# Minibinder variants against a Nocardioides response regulator

An exposed isoleucine on an aspartate-rich helix marked the binding site on the target, a two-component system response regulator from Nocardioides. Beside this helix lay a segment containing prolines, arginines and a phenylalanine.

Target sequence: MPERPPAAAPVAVVIEDDPDVRDLIDIVLTQAGLTTVLAGNGFEGIDAVRAHAPLLTTLDVNMPGLDGFAVARRLRELSGTHVVMISAMAEDGDAAAGLQAGADDYLVKPFRPRDLRAKADALVADAAGLAARTPPGVLLPATLELNGLVLDTATGAVELDGRPVELGAHERTLLTTLLSTGRRVRGKADLVLSVRGDRPGPTVVDDDDRQGLDACVEALLHRLGDTGDRPRFVEAVGEVGYRCAEQR

Starting sequence of the 64-residue minibinder: MKEKVVQILLRKTGFSREEIERAFDAFIPKVPEEMRHDSPEPVEFVADTVEYFVMIARRRAANQ

Here is the predicted structure of the unmutated complex.
């Protein structure tokens, strides 16, 4: 029997209709250590991002069907994936429109493969560095704090305004994940996978999983008393995901 | 431009001239006309990318 390899590599989704450009991006990202999911159009791309919660998504602006800006807006609603838009348009207004639509970065065709590689390497290194700096049972920092909420990373104990709060296991994991991420948005699929931890199961996240996450967030906020219109600890970002509220 | 790219990749890689030329011909239509000149930066850009197109062609042949 062949040995089953563990699935550990972060995922990239490649949304590109030109098979030559798609294969180029595939090789570049694979060499950076990403497992790629290739999509030939925006609809396939949106479905792939929903299913795989990728670290990185590359998006060709100039595909037939949906325009790339509409796809970027949709991706922002679904995921916290790092979006690099790739476009034949060289004018400054196009970069601004892409960033307004939700892209994190922008490349103009023809792009240098090394420029894409450098962006991918940085993202992979950030993900690897974060994982390497969080050993089991001994965490840095010792506590995670926000607006009177304190979580002890070694014990999982949670206090609010100096009083202990009892959380379920999933709620504690969710809170730890959000507090350790800070103000960056965590997409719903990403959060579902984080709450699952190392449990066996599919890496595909469906609508039932996302609804379960929303219910878990609601339960967490209820236990913390954070149920008003002015979030104290966790805020929703449209339909995309969640992040920590502002500190003040 | 083509011959400069071919000479760079022959020196840099173990690819054959035939492979490099096919990959160049496949890639060059994707390069804007104003970038198709013999200055060192456009030549280096094209050579770097053609190297990847040879790798693509080899992977496609291996997967058939």
């Amino acid at each position: 029997m062949p040995e089953r390899p563990p699935a550990a590599a972060p995922v990239a989704v490649v949304i590109e209709d030109d098979p030559d450009v798609r294969d180029l991006i595939d090789i570049v990202l694979t060499q950076a250590g990403l497992t790629t999911v290739l999509a030939g159009n925006g609809f396939e791309g949106i479905d792939a991002v929903r299913a795989h919660a990728p670290l990185l998504t590359t998006l060709d602006v100039n595909m037939p069907g949906l325009d790339g800006f509409a796809v970027a807006r949709r991706l922002r609603e679904l995921s916290g994936t790092h979006v690099v838009m790739i476009s034949a348009m060289a004018e400054d207004g196009d970069a601004a429109a892409g960033l307004q639509a939700g892209a994190d970065d922008y490349l103009v065709k023809p792009f240098r493969p090394r420029d894409l590689r450098a962006k991918a390497d940085a993202l992979v290194a950030d993900a690897a560095g974060l994982a390497a700096r969080t050993p089991p049972g001994v965490l840095l920092p010792a506590t995670l704090e926000l607006n009177g909420l304190v979580l002890d990373t070694a014990t999982g104990a949670v206090e609010l305004d100096g009083r202990p709060v009892e959380l379920g296991a999933h709620e504690r994991t969710l809170l730890t994940t959000l507090l350790s991420t800070g103000r960056r948005v965590r997409g719903k699929a990403d959060l579902v996978l984080s709450v699952r931890g190392d449990r066996p199961g599919p890496t595909v996240v469906d609508d039932d999983d996302r609804q379960g996450l929303d219910a878990c967030v609601e339960a967490l906020l209820h236990r913390l008393g954070d149920t008003g219109d002015r979030p104290r600890f966790v805020e929703a970002v449209g339909e995309v995901g969640y992040r920590c509220a502002e500190q003040r | 431009m083509k011959e400069k790219v071919v000479q760079i990749l022959l020196r840099k890689t173990g690819f054959s001239r035939e492979e490099i030329e096919r990959a160049f011909d496949a890639f060059i239509p994707k390069v804007p006309e104003e970038m198709r000149h013999d200055s060192p930066e456009p030549v280096e850009f094209v050579a770097d990318t053609v190297e990847y197109f040879v790798m693509i062609a080899r992977r496609r042949a291996a997967n058939q």

All structures and outcomes were computed, with each design judged on its predicted interface and none tested in an assay. Each design was made from, and compared with, the best sequence up to that point, called the template. Changes always refer to the binder.

## Contacts along the target's acidic helix

The first design carried Tyr52Val, in binder helix 3. The tyrosine lay against target Leu24, Ile27, Val28 and Pro113 and formed a hydrogen bond with Gln31. The design scored about level with the template, which was retained. Valine still reached Leu24, Ile27 and Pro113, and this nonpolar contact may have been enough to offset the loss of Val28 and Gln31. Elsewhere, binder Lys30 no longer rested on target Asp20.

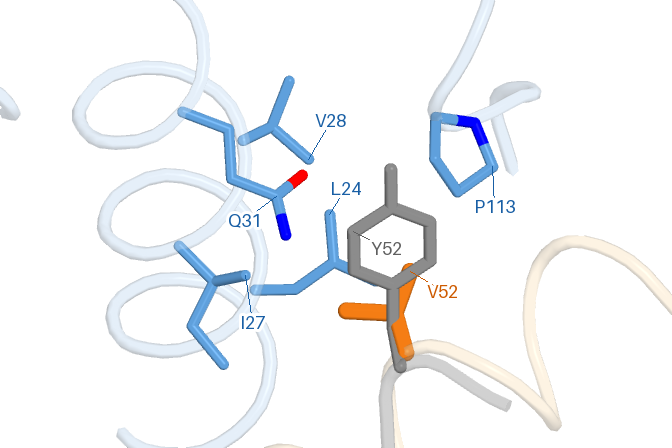
Tyr52Val is shown with the old side chain in gray, the new one in orange, and target Leu24, Ile27, Val28, Gln31 and Pro113 in blue. In every panel, a dashed line is a polar contact in that particular model; the text counts only contacts that most of the models share.

Glu41Arg + Arg60Met altered two charged residues of helix 3. Glu41 had formed a salt bridge with target Arg112, while Arg60 had paired with Asp20 and Asp23 and hydrogen-bonded to the Pro19 backbone. The combination was expected to reduce affinity greatly. No reliable binding mode emerged. Repulsion from Arg112 and loss of the aspartate pairings were both plausible causes, and they could not be separated.

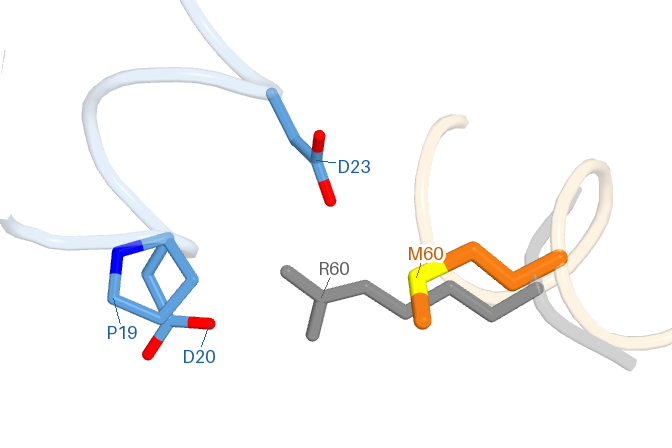
Arg60Met is superimposed on the earlier design's pose, beside target Pro19, Asp20 and Asp23.

Arg59Pro replaced a helix 3 arginine that formed a salt bridge with target Asp26 and leaned on Ile27. This design scored below the template, and its position on the target was uncertain. Proline has neither a charge nor a backbone amide hydrogen, so it may have both removed the ion pair and disturbed the helix.

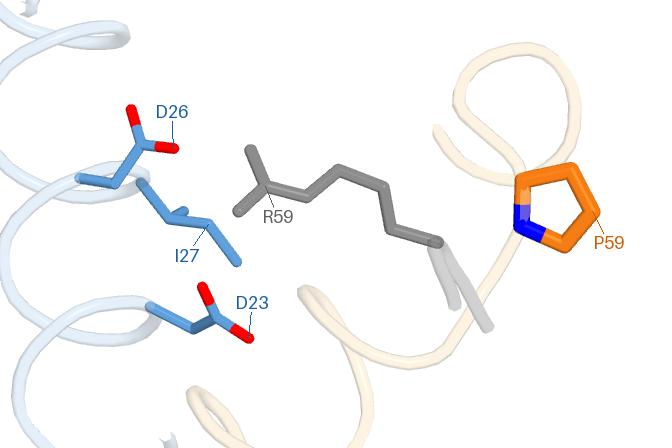
Arg59Pro is overlaid on the earlier design's pose, with target Asp23, Asp26 and Ile27.

In binder helix 2, Lys30Ile changed a residue that formed a salt bridge with target Asp18 and lay against Asp20. The change was expected to reduce affinity. Its contacts could not be assigned with confidence, but a branched hydrocarbon probably left these carboxylates without a polar partner at this position.

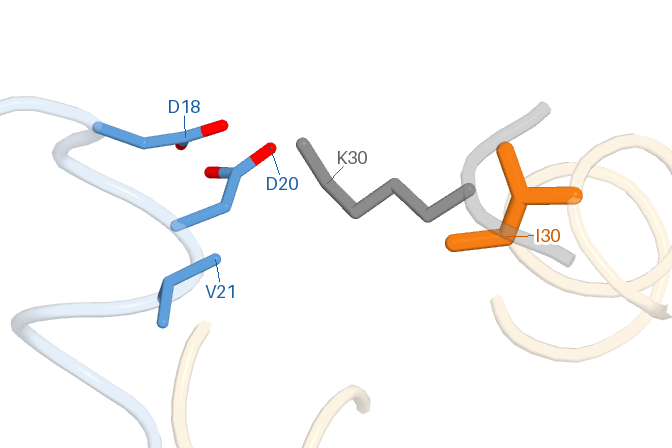
Lys30Ile is shown near target Asp18, Asp20 and Val21.

Lys30Ile + Arg60Val combined that change at target Asp18 with replacement of the arginine that engaged Pro19, Asp20 and Asp23. The pair scored far below the template and gave no dependable model of the complex. The drop exceeded that of Lys30Ile alone, suggesting a further cost from withdrawing a second positive charge from the aspartate cluster.

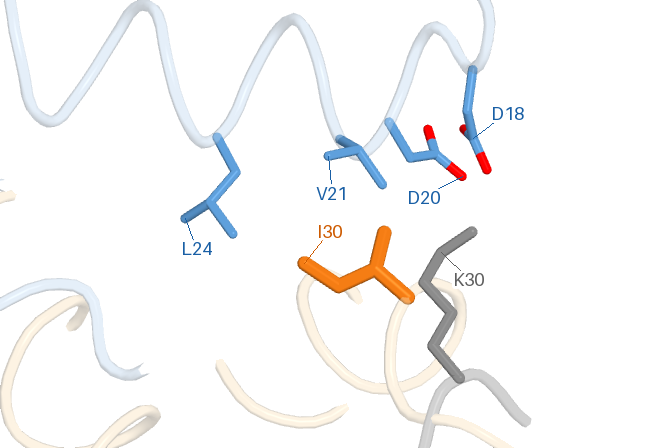
Lys30Ile from the paired design appears with target Asp18, Asp20, Val21 and Leu24.

Arg60Ala changed only that arginine, the partner of target Asp20, Asp23 and the Pro19 backbone. Affinity was expected to fall, and the binder could not be placed with confidence. A methyl group can reproduce neither the salt bridges nor the hydrogen bond, which likely accounted for the decline.

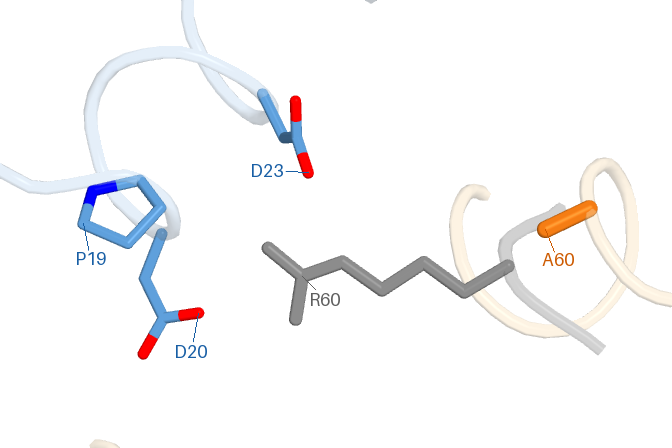
Arg60Ala is mapped onto the earlier design's pose, next to target Pro19, Asp20 and Asp23.

## The nonpolar patch and the proline-containing segment

Asp48Glu + Ile56His involved two regions of the site. Binder Asp48 had paired with target Arg114, and Ile56 had sat against target Asp23, Leu24 and Ile27. The design scored far below the template, with no well-defined bound arrangement. A polar imidazole may have fitted poorly against leucine and isoleucine, although this design did not isolate either change.

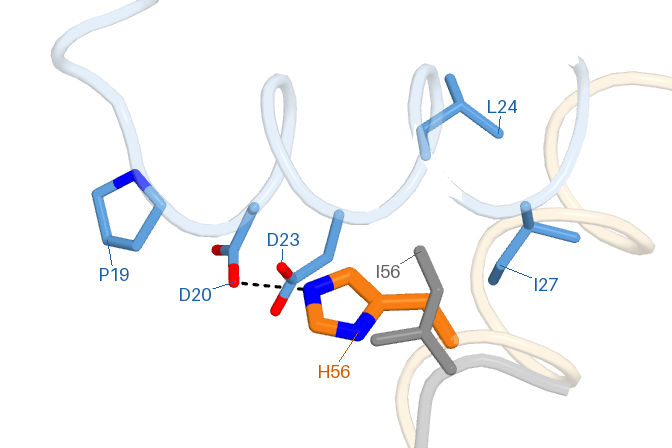
Ile56His is drawn among target Pro19, Asp20, Asp23, Leu24 and Ile27.

Pro32Asn + Met35Trp fell in a binder loop, where Pro32 rested on target Pro110 and Met35 only grazed it. Predicted affinity was essentially unchanged, and the changes were not kept. Asn32 made no consistent contact, whereas Trp35 spread over target Val21, Lys109 and Pro110. Binder Phe27 also took the place of Lys30 against target Asp20. The gains and losses may have cancelled.

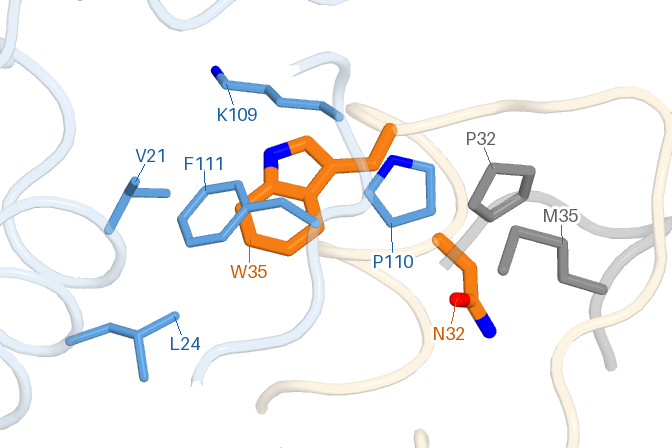
Pro32Asn + Met35Trp is shown with the old binder overlaid on the new pose, near target Val21, Leu24, Lys109, Pro110 and Phe111.

Thr49Glu changed a small helix 3 residue that touched target Pro113. A large reduction in affinity was expected. The prediction did not settle on a trustworthy complex, but a longer, charged side chain would probably have been costly to bury against the proline ring.

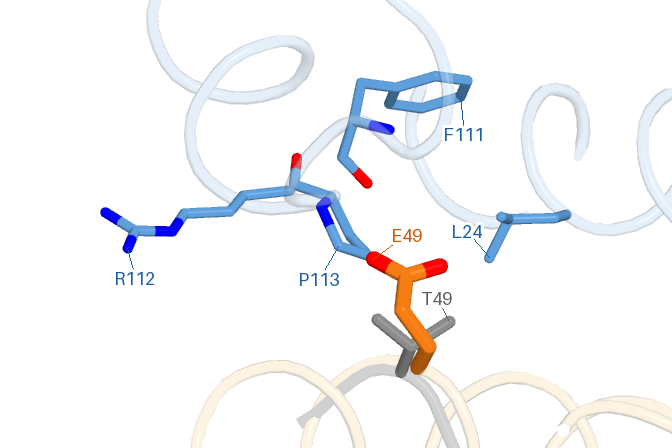
Thr49Glu is superimposed on the earlier design's pose, with target Leu24, Phe111, Arg112 and Pro113.

## The aspartate cluster and its border

Lys30Tyr replaced the lysine that paired with target Asp18 and touched Asp20. This design scored far above the starting sequence and became the template. Tyr30 hydrogen-bonded to Asp18 and lay against Asp18, Asp20 and Val21. A positive charge was therefore dispensable here. Tyrosine probably succeeded by keeping a polar link to the aspartate, which isoleucine could not do, while adding a broad ring surface.

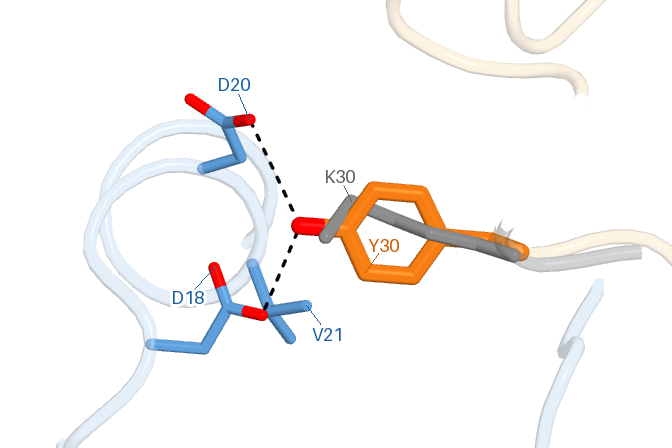
Lys30Tyr is shown beside target Asp18, Asp20 and Val21.

With Tyr30 in place, Arg60Asn changed the residue that bridged target Asp20 and Asp23 and bonded to the Pro19 backbone. It was expected to reduce affinity sharply, and the bound orientation was left unresolved. Asparagine is polar but short and neutral. Together with the designs carrying methionine, valine and alanine, this suggested that position 60 depended on the reach and charge of arginine.

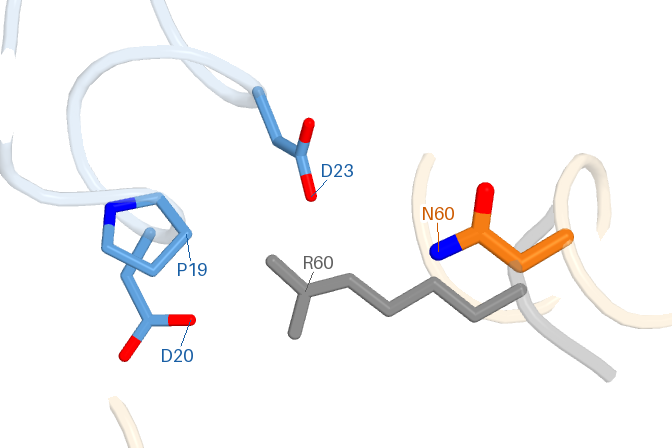
Arg60Asn appears with target Pro19, Asp20 and Asp23.

Ile56Val removed one carbon from the side chain lying on target Asp23, Leu24 and Ile27. The result scored below the template. Valine kept the same partners, while binder Phe53 and Met55 gained contacts with target Leu24 and Ile27, respectively. These contacts did not explain the decline, although the smaller side chain may have filled the space less snugly.

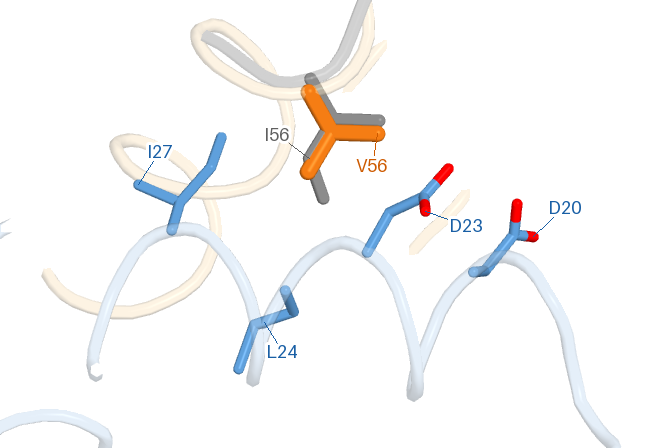
Ile56Val is drawn with target Asp20, Asp23, Leu24 and Ile27.

## The arginine pair and the adjoining nonpolar surface

Phe27Tyr + Asp48Glu changed one residue each in helices 2 and 3. In the template, binder Phe27 had no persistent target contact, and Asp48 only brushed target Arg114. The pair was expected to enhance affinity, and both changes joined Tyr30 in the template. Glu48 formed salt bridges with target Arg112 and Arg114, lay against Pro113 and Arg114, and hydrogen-bonded to the Arg114 backbone. Tyr27 made marginal contact with target Pro110, and binder Thr49 now reached target Leu24.

The extra length of glutamate offered a likely explanation, but neither change was tested alone. Asp48Glu had also been present in the low-scoring design with Ile56His, so that result may have reflected the histidine or the different template.

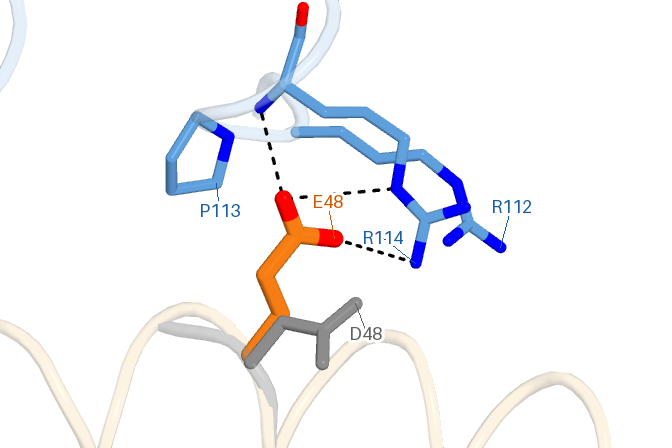
Asp48Glu is shown with target Arg112, Pro113 and Arg114.

Thr49Ile + Tyr52Asn altered neighbouring turns of helix 3. Both original residues touched target Leu24 and Pro113, and Tyr52 also met Ile27 and Val28 and hydrogen-bonded to Gln31. The design scored far below the template and yielded no credible placement. Since valine had been tolerated at position 52 in the starting design, asparagine may have failed to supply the nonpolar surface needed there. Crowding by Ile49 was also possible.

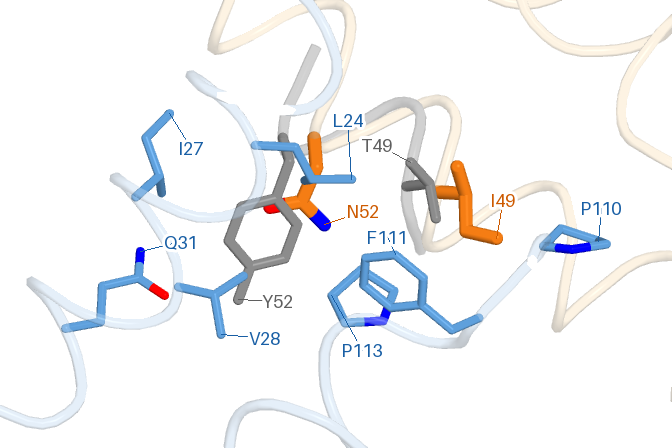
Thr49Ile + Tyr52Asn appears among target Leu24, Ile27, Val28, Gln31, Pro110, Phe111 and Pro113.

Tyr27Leu + Tyr52Phe replaced two binder tyrosines, one skimming target Pro110 and the other covering the nonpolar patch and bonding to Gln31. These changes were expected to reduce affinity greatly, and the complex was too uncertain for contacts to be read. Phenylalanine lacks the hydroxyl that engaged Gln31, but Tyr52Val had lost that bond at no evident cost. Leu27 may instead have altered the seating of helix 2, though the cause remained open.

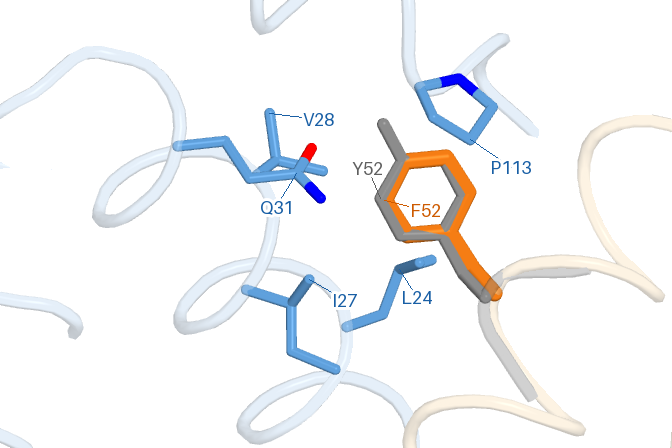
Tyr52Phe is drawn with target Leu24, Ile27, Val28, Gln31 and Pro113.

## The interface as a whole

The best design carried Phe27Tyr + Lys30Tyr + Asp48Glu. It scored far above the starting sequence, and its interface was predicted with confidence.

Its sequence was: MKEKVVQILLRKTGFSREEIERAFDAYIPYVPEEMRHDSPEPVEFVAETVEYFVMIARRRAANQ

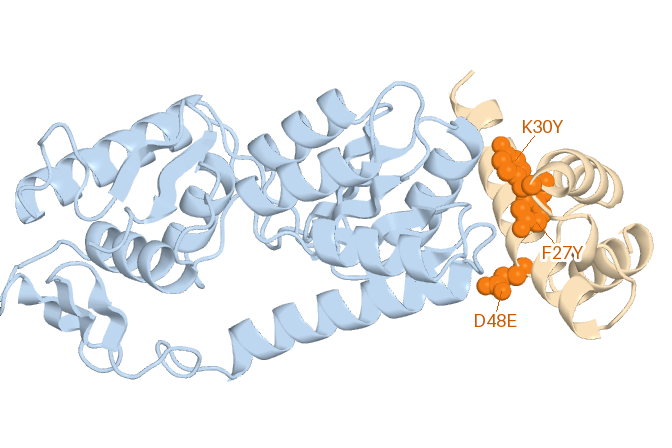
The whole complex is shown with the target in pale blue, the binder in pale orange, and side chains that differ from the start as orange spheres.

The predictions favored a binder that covered the target's nonpolar centre and matched the charged groups on either side. On the acidic side, they favored a ring with a hydrogen-bond donor at binder position 30, where tyrosine bonded to target Asp18 and Asp20 in the best design and touched Val21. They also favored long, positive side chains at positions 59 and 60, facing target Asp20, Asp23 and Asp26. On the basic side, the preferred design placed glutamate at position 48 within reach of target Arg112 and Arg114, accompanied by tyrosine at position 27.

In the centre, the predictions favored isoleucine at binder position 56 against target Leu24 and Ile27, and the small, neutral threonine at position 49 against Pro113. Position 52 appeared to need nonpolar surface, supplied by tyrosine or, in the starting design, about as well by valine. Binder Pro32, Phe45, Phe53 and Met55 completed the modelled interface but were never varied individually.

The predictions disfavored neutral replacements for Arg60, proline at 59, isoleucine at 30, glutamate at 49 and the shorter valine at 56. Histidine at 56, asparagine or phenylalanine at 52, isoleucine at 49, arginine at 41 and leucine at 27 also warranted caution, although each appeared only alongside a second change.